# Design review: a nanobody against Oscillibacter FlgN

The target was the FlgN protein from Oscillibacter, possibly a single domain of it. All structures and binding outcomes here are computational estimates, and none has been measured.

Target sequence: MSRIWEEALAELLALERRIFRKFNETLGITRELAEAVDREDQVSVKMLLSSRQAPLLELQELNAAVELKRCDLSGEDEAAFDRLITEHGAPQTPAEKEVAEQMALNRRILEQLAELDRRVNEKLCREKSVYRKR

Starting nanobody: EVQLLESGGGEVQPGGSLRLSCAASGFTISDYILSWYRQAPGKQREWVSVILPSGSTKYAESVKGRFTISRDNAKNTLYLQMSSLRAEDTAVYYCTSSNYYSLGNPYPTRYWGQGTLVTVKP

Predicted complex (target, then binder):
Amino acid sequence: MSRIWEEALAELLALERRIFRKFNETLGITRELAEAVDREDQVSVKMLLSSRQAPLLELQELNAAVELKRCDLSGEDEAAFDRLITEHGAPQTPAEKEVAEQMALNRRILEQLAELDRRVNEKLCREKSVYRKR
Amino acid sequence: EVQLLESGGGEVQPGGSLRLSCAASGFTISDYILSWYRQAPGKQREWVSVILPSGSTKYAESVKGRFTISRDNAKNTLYLQMSSLRAEDTAVYYCTSSNYYSLGNPYPTRYWGQGTLVTVKP
Repeated sequence: MSRIWEEALAELLALERRIFRKFNETLGITRELAEAVDREDQVSVKMLLSSRQAPLLELQELNAAVELKRCDLSGEDEAAFDRLITEHGAPQTPAEKEVAEQMALNRRILEQLAELDRRVNEKLCREKSVYRKR
Repeated sequence: EVQLLESGGGEVQPGGSLRLSCAASGFTISDYILSWYRQAPGKQREWVSVILPSGSTKYAESVKGRFTISRDNAKNTLYLQMSSLRAEDTAVYYCTSSNYYSLGNPYPTRYWGQGTLVTVKP
């Protein structure tokens, strides 16, 4: 394992940890949004949808940062990075395992967020379908 | 099912231009990170360019100022405009799309096209 690769893994882990924090922030807002939808509080729904935009944009930027880190690598390092982020191979070092563990945490939170987001959007679409939009 | 299909490769003289296309099906490109890679004979595959959902772009140093990545969301197509081509640009060019931590798919995924050959004659 080259020293350059170890540094790339450390940077990836830092990015994955920032993603974790933003997922938790977004999940918290989405839970509030789901409650506002359930009680038909249209003012809170509008406010919470707006509040959710910033952390969702930051998540998009963090996703991009992971891709851009991969683009800075070459040869065996790029291939190893790609295998790690696509989960096509098992982690082979303690540093890779630490990243893989953080990725697994992030995937679990995202699964919760995605399911809740789906249910909220279905309710919002159903409401629009019942009432013609102005 | 996701598919990426590259086209527009061919033979060109040094200093010439080509435009590569990558038609996507099975997903909407606007939410994906889209990239071009290339693999020259006997060499490892290398990154060429990326375009983000935001529209921001980045290029490998070897192609800056000569290549332009773009997309047409209405046609679901990614492009690479290549100009001032050199012999070292000879390679099979691949488009890719990736979805890292998205609400639609919580598993990181990356799709590859089949490639299109660009040959810059010496």

Residues are numbered sequentially along each chain, not by an antibody scheme.

The starting nanobody lay across a mostly helical surface, with CDR3 making most of the contacts. Its Tyr100 and Tyr101 hydrogen-bonded to target Glu16 and, through their backbone, to target Asn63. Binder Leu103, Pro106 and Tyr107 followed the target helix from Arg107 to Asp117, while binder Arg110 lay against target Arg70 and formed a salt bridge with target Asp82. Ile33 in CDR1 met target Glu67, Leu52 in CDR2 met target Ala64, and the framework reached target Arg70, Cys71 and Gly75.

Each round was compared with the working design, the best one up to that point.

## The rim and the base of CDR2

In round 1, Thr28→Ser and Pro108→Ile gave a predicted gain and were both kept. Binder position 28 had no stable contact before or after. Pro108 had only grazed target Ile85, Thr86 and Glu87, whereas isoleucine settled against Ile85. Binder Leu103 also gained target Leu56, though Arg110 lost its bridge to target Asp82. Added hydrophobic contact is a plausible cause, but neither substitution was tested alone.

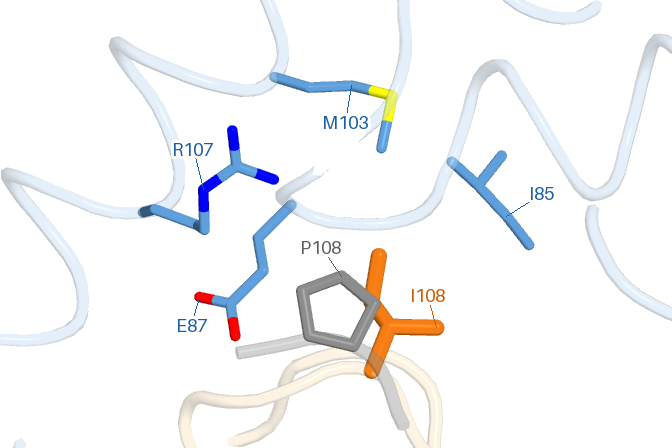
Pro108→Ile, with the old side chain in gray, the new one in orange and target residues, including Ile85 and Glu87, in blue. These views use one predicted model apiece and draw its polar contacts as dashes; the description keeps to bonds found in a majority of the models.

Round 2 tried Val50→Trp, which was predicted to bind far worse and was dropped. The valine had lightly touched target Leu68 and Cys71. Tryptophan only brushed Leu68, the nanobody shifted, and binder Leu103 lost target Asp117. The shift suggests there was too little room for an indole ring.

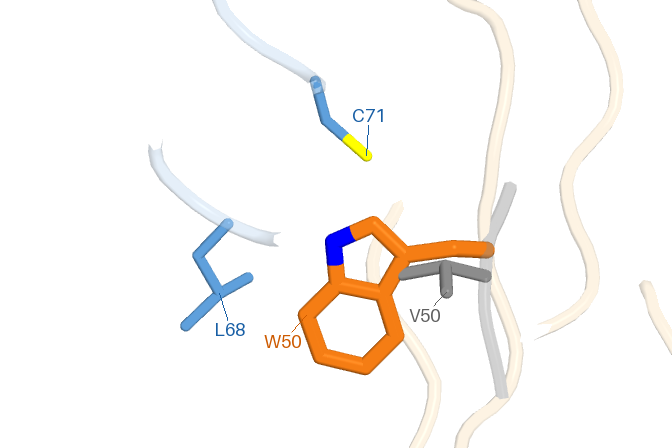
Val50→Trp beside target Leu68 and Cys71.

## The central helix, from target Asn63 to Arg70

Round 3 paired Ile33→Thr with Tyr100→Phe, a large predicted loss that left the working design unchanged. Threonine gave up the contact with target Glu67. Phenylalanine stayed against target Asn63 and Val66 but, lacking a hydroxyl, could not hydrogen-bond to target Glu16. Either loss, or both, could have been responsible.

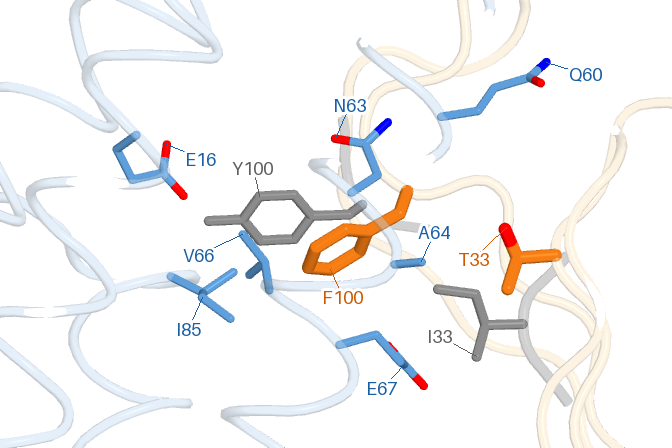
Tyr100→Phe and Ile33→Thr among target Glu16, Asn63, Val66 and Glu67.

In round 4, Tyr100→Met with Arg110→His underperformed in silico and was discarded. Of the tyrosine's partners, methionine retained only target Asn63, and neighboring binder Tyr101 also lost its bond to target Glu16. Arg110, by now bridged to target Glu67, gave way to a shorter, mostly neutral histidine resting on target Thr86. Weaker polar anchoring to these glutamates probably contributed.

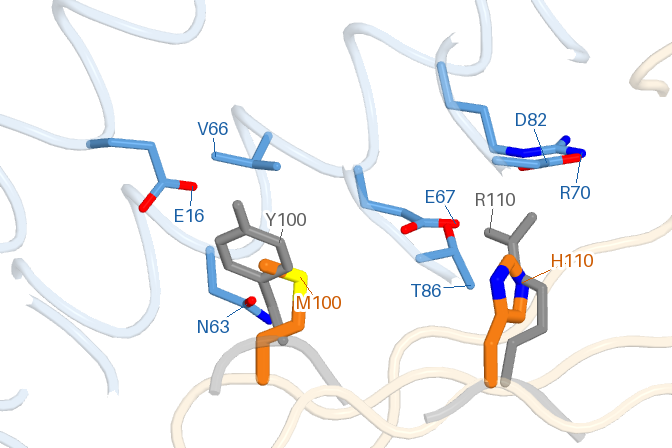
Tyr100→Met and Arg110→His with target Glu16, Asn63, Glu67, Arg70 and Thr86.

Ser98→Val, alone in round 5, was predicted to bind better and joined the working design. Serine had scarcely reached target Glu67, while valine sat against it. Glutamate has a nonpolar stem beneath its charge, and covering that stem may explain the gain, which came even though binder Leu103 lost target Asp117.

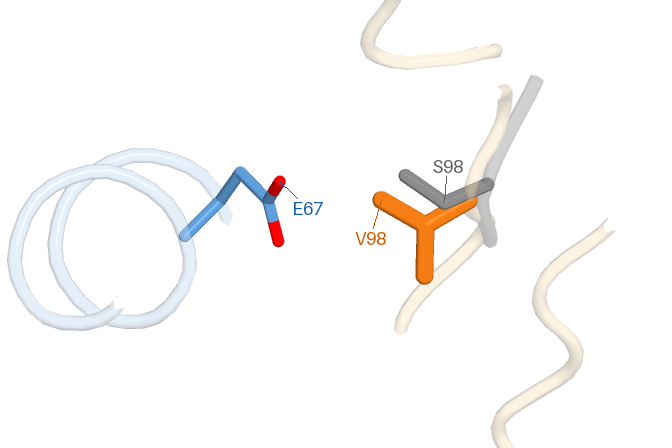
Ser98→Val next to target Glu67.

Round 6 combined the reversal Val98→Ser with Arg110→Tyr. The pair was far less likely to bind, by the model, and was not kept. Serine again made only slight contact with target Glu67, and binder Tyr100 lost a hydrogen bond to that residue. Tyr110 hydrogen-bonded to Glu67 but could not replace arginine's salt bridges, then to target Glu67 and Asp82. Round 5 suggests that removing valine cost something, and losing the charge may have added to it.

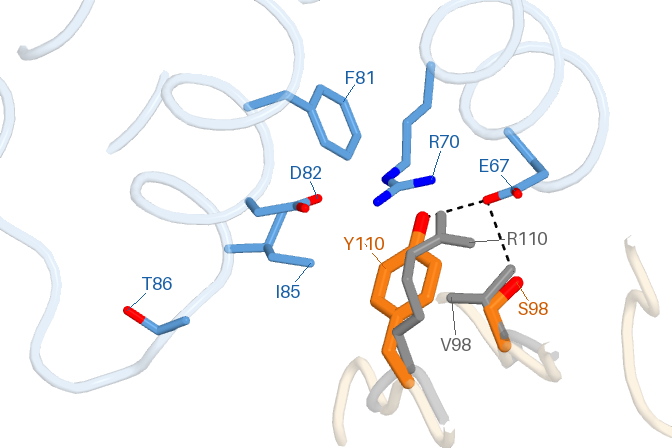
Arg110→Tyr and Val98→Ser with target Glu67, Arg70, Asp82 and Ile85.

## CDR3 along target Phe23 and Leu113

In round 7, Tyr101→Trp left predicted binding about the same, so tyrosine stayed. Tryptophan kept target Phe23 and Leu110, gave up target Glu16, Ile19 and Asn106, and lay against target Leu59 and Asn63. Binder Leu103 regained target Asp117. The new contacts may have offset the old, or the position may have contributed little.

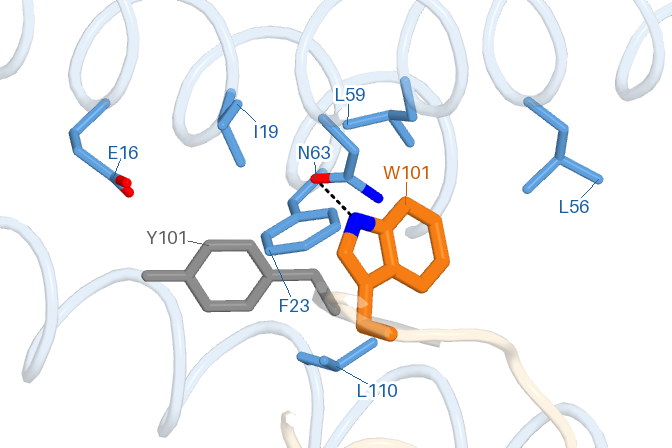
Tyr101→Trp among target Glu16, Phe23, Leu59, Asn63 and Leu110.

Round 8 introduced Leu103→Met and Tyr107→Glu. The predicted effect was positive, and both were carried forward. Methionine kept target Leu113 and exchanged target Ala114 for Leu56 and Asp117. Binder position 107 stayed peripheral, with tyrosine skimming target Arg107 and Glu111 and glutamate skimming target His88. Binder Lys58 lost a salt bridge to target Asp72. A flexible hydrophobic chain should suit the leucine patch, but the gain could not be assigned to either substitution.

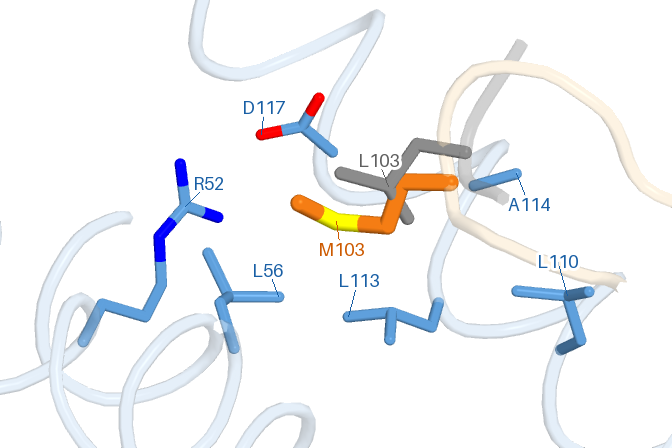
Leu103→Met near target Leu56, Leu113, Ala114 and Asp117.

## Around target Glu67 and Glu16

Ile33→Ser and Ile108→Lys, in round 9, made no clear difference in silico and were not adopted. Serine still met target Glu67, unlike the threonine of round 3. Lysine lost the contact that isoleucine was then making with target Thr86. Gains in CDR2, including the restored bridge from binder Lys58 to target Asp72, may have compensated.

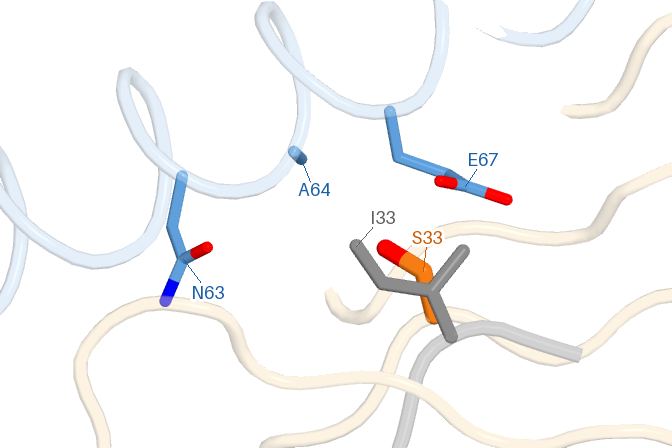
Ile33→Ser beside target Asn63, Ala64 and Glu67.

Round 10, with Tyr100→Arg and Met103→Leu, produced a predicted loss and was set aside. Arginine formed a salt bridge with target Glu16 and stayed against target Asn63 and Val66, but lacked the tyrosine's packing and hydrogen bond with target Glu67. Leucine held target Leu56 and Leu113 without reaching Asp117. The new salt bridge was apparently not enough to cover what the pair gave up.

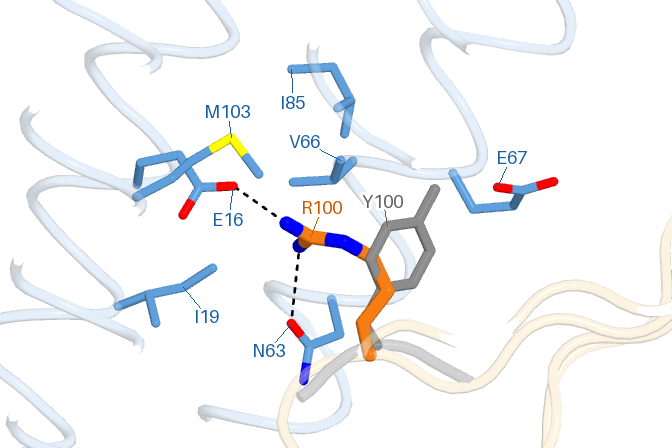
Tyr100→Arg with target Glu16, Asn63, Val66 and Glu67.

In round 11, Ser54→Thr with Arg110→Gln was predicted to bind worse, and neither was retained. Threonine gained only glancing contact with target Leu57, Gln60 and Glu61, where serine had no stable partner. Glutamine left target Glu67 and Arg70 for Thr86, which binder Ile108 no longer touched. A neutral amide cannot form the salt bridge to Glu67, a likely cost.

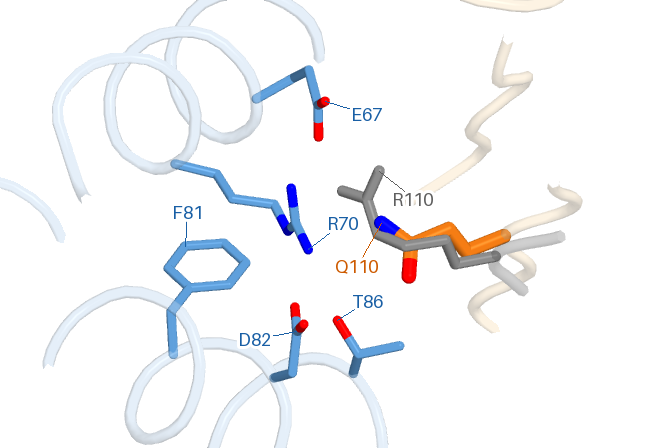
Arg110→Gln with target Glu67, Arg70, Asp82 and Thr86.

Round 12 tested Tyr101→Pro, whose predicted effect was roughly neutral, and the working design stood. Proline lost the hydrogen bonds to target Glu16, Asn106 and Asn63 and only brushed target Phe23, Asn63 and Leu110. The contacts do not explain why so much could be removed at so little cost.

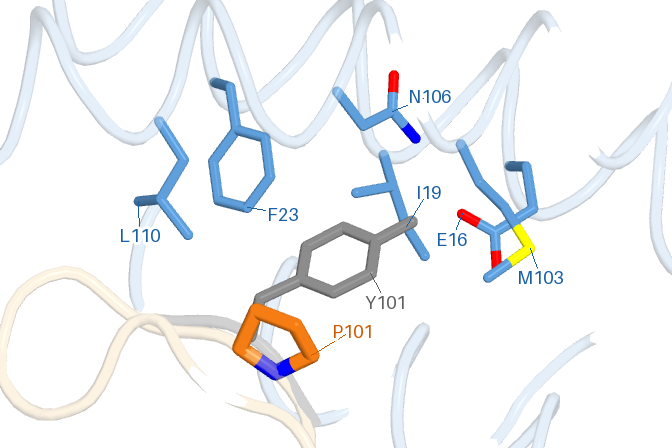
Tyr101→Pro among target Glu16, Phe23, Asn106 and Leu110.

## CDR2 at target Gln60, and the flanks of CDR3

In round 13, Pro53→Ile with Met103→Leu outperformed the working design in silico and replaced it. Proline had made no lasting contact, while isoleucine lay against target Gln60. Leucine met the same target residues as methionine: Leu56, Leu113 and Asp117. The new CDR2 contact is therefore the more likely source of the gain, although it was not isolated.

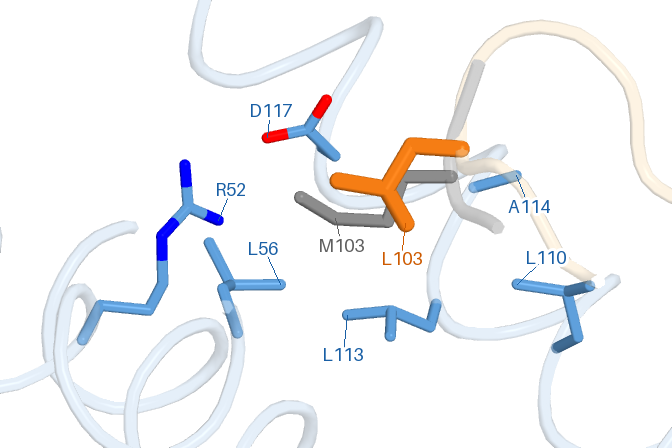
Met103→Leu near target Leu56, Leu113 and Asp117.

Round 14 brought Ile53→Tyr and Ile108→Leu, which had a negative predicted effect and were dropped. Tyrosine kept target Gln60 and added Asn63, and leucine met target Thr86 as isoleucine had. Farther away, binder Leu103 lost target Asp117. That contact had also disappeared during the gain of round 5, so the contacts offer no clear explanation.

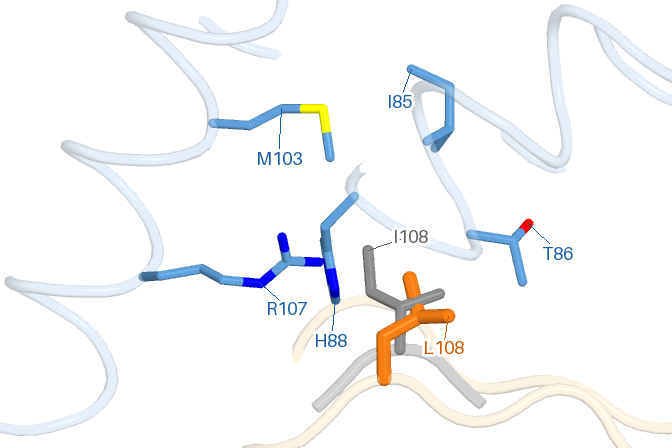
Ile108→Leu beside target Ile85, Thr86 and His88.

With Ser54→Asp and Ile108→Val in round 15, predicted binding was essentially unchanged, and neither was taken up. Aspartate, like serine, only skimmed target Gln60, and valine preserved the contact with target Thr86. A smaller β-branched side chain seemed adequate there.

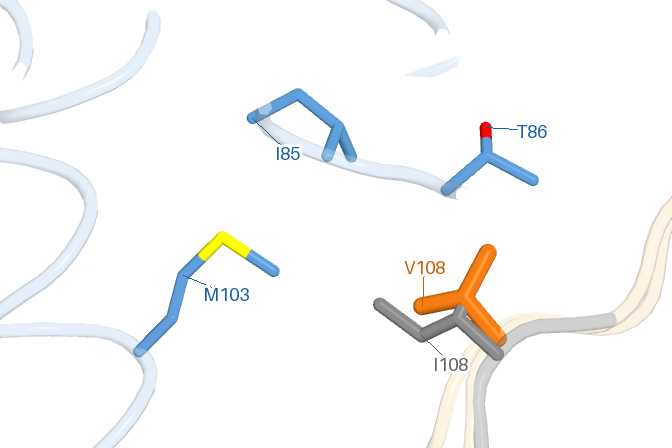
Ile108→Val beside target Ile85, Thr86 and Met103.

## Around target His88 and Arg70

In round 16, Tyr101→Glu was about as likely to bind as the working design, by the model, and tyrosine again remained. Glutamate gave up target Glu16, Phe23, Asn63, Asn106 and Leu110, kept target Arg107 and hydrogen-bonded to target His88. Together with tryptophan and proline, this suggested that the prediction depended little on the side chain at binder position 101.

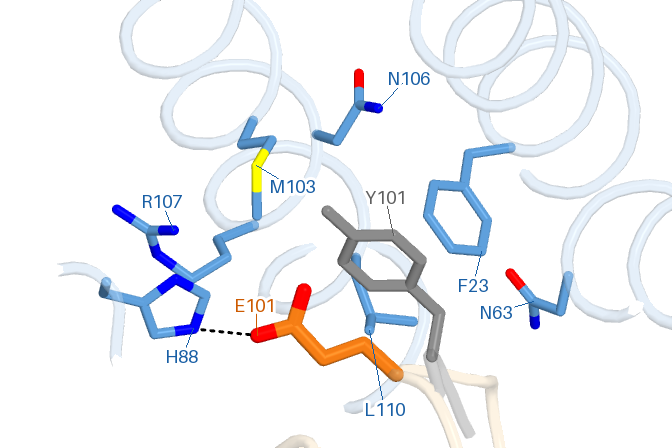
Tyr101→Glu with target Phe23, His88, Arg107 and Leu110.

Round 17 joined Lys58→Phe to Arg110→Gln and underperformed in silico, so both were discarded. Phenylalanine made fuller contact with target Leu68 than lysine had, and binder Arg45 gained a salt bridge to target Asp82. As in round 11, however, glutamine lost the bridge to target Glu67 and took over target Thr86 from binder Ile108. The same pattern with a different partner substitution pointed toward the loss of arginine.

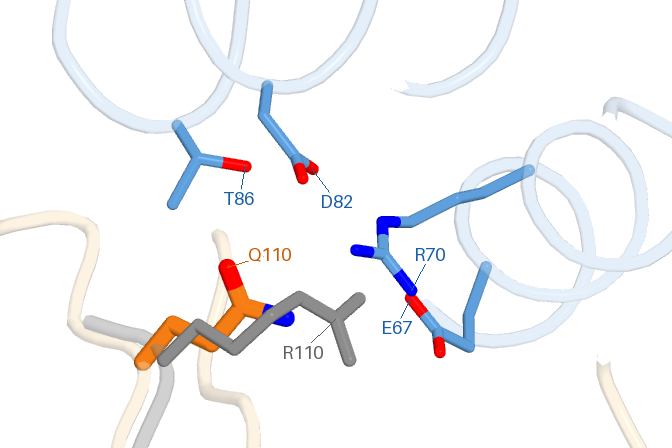
Arg110→Gln near target Glu67, Arg70 and Thr86.

In round 18, Ile33→Arg with Arg110→His was predicted to bind far worse and was rejected. Both original residues had contacted target Glu67. The model could not place the variant on the target reliably, so there were no new contacts to interpret.

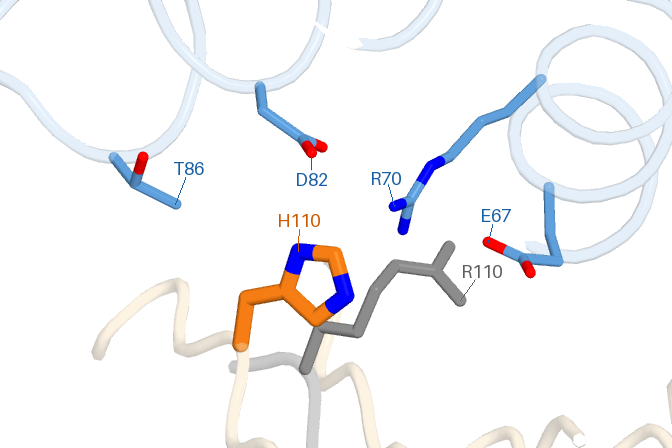
Arg110→His with target Glu67, Arg70, Asp82 and Thr86.

## The whole interface

The best design came from round 13. It carried Thr28→Ser, Pro53→Ile, Ser98→Val, Tyr107→Glu and Pro108→Ile, and was predicted to bind far better than the start, with a confidently modelled interface.

Final nanobody: EVQLLESGGGEVQPGGSLRLSCAASGFSISDYILSWYRQAPGKQREWVSVILISGSTKYAESVKGRFTISRDNAKNTLYLQMSSLRAEDTAVYYCTSVNYYSLGNPEITRYWGQGTLVTVKP

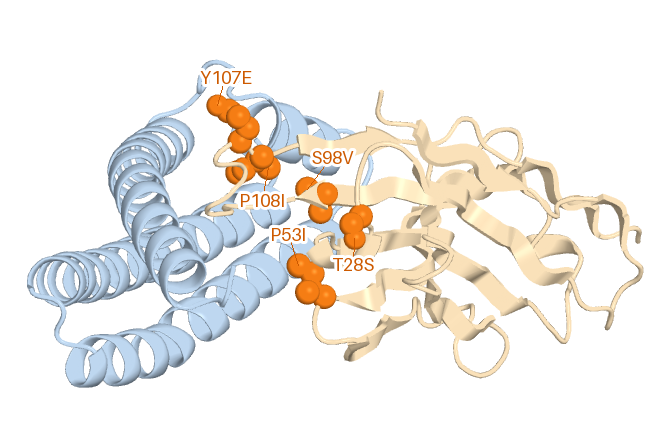
The final complex, with the target in pale blue, the binder in pale orange and side chains that differ from the start as orange spheres.

Above all, the predictions favored surrounding target Glu67: packing from binder Ile33 and Val98, a hydrogen-bonding aromatic in Tyr100, and a long cationic side chain in Arg110. Valine at 98 was the only gain traced to a single substitution. Every variant that replaced Tyr100 or Arg110 did worse, though each carried a second change, and arginine was favored despite the nearby positive charge of target Arg70.

Around that center, the predictions favored aliphatic binder residues: isoleucine at 53 against target Gln60, leucine or methionine at 103 against target Leu56 and Leu113, and isoleucine or valine at 108 against target Thr86. Binder position 101 accepted very different side chains despite its extensive contacts. The predictions argued against a bulky ring at binder position 50, against giving up the tyrosine at 100, and against removing the positive charge at 110.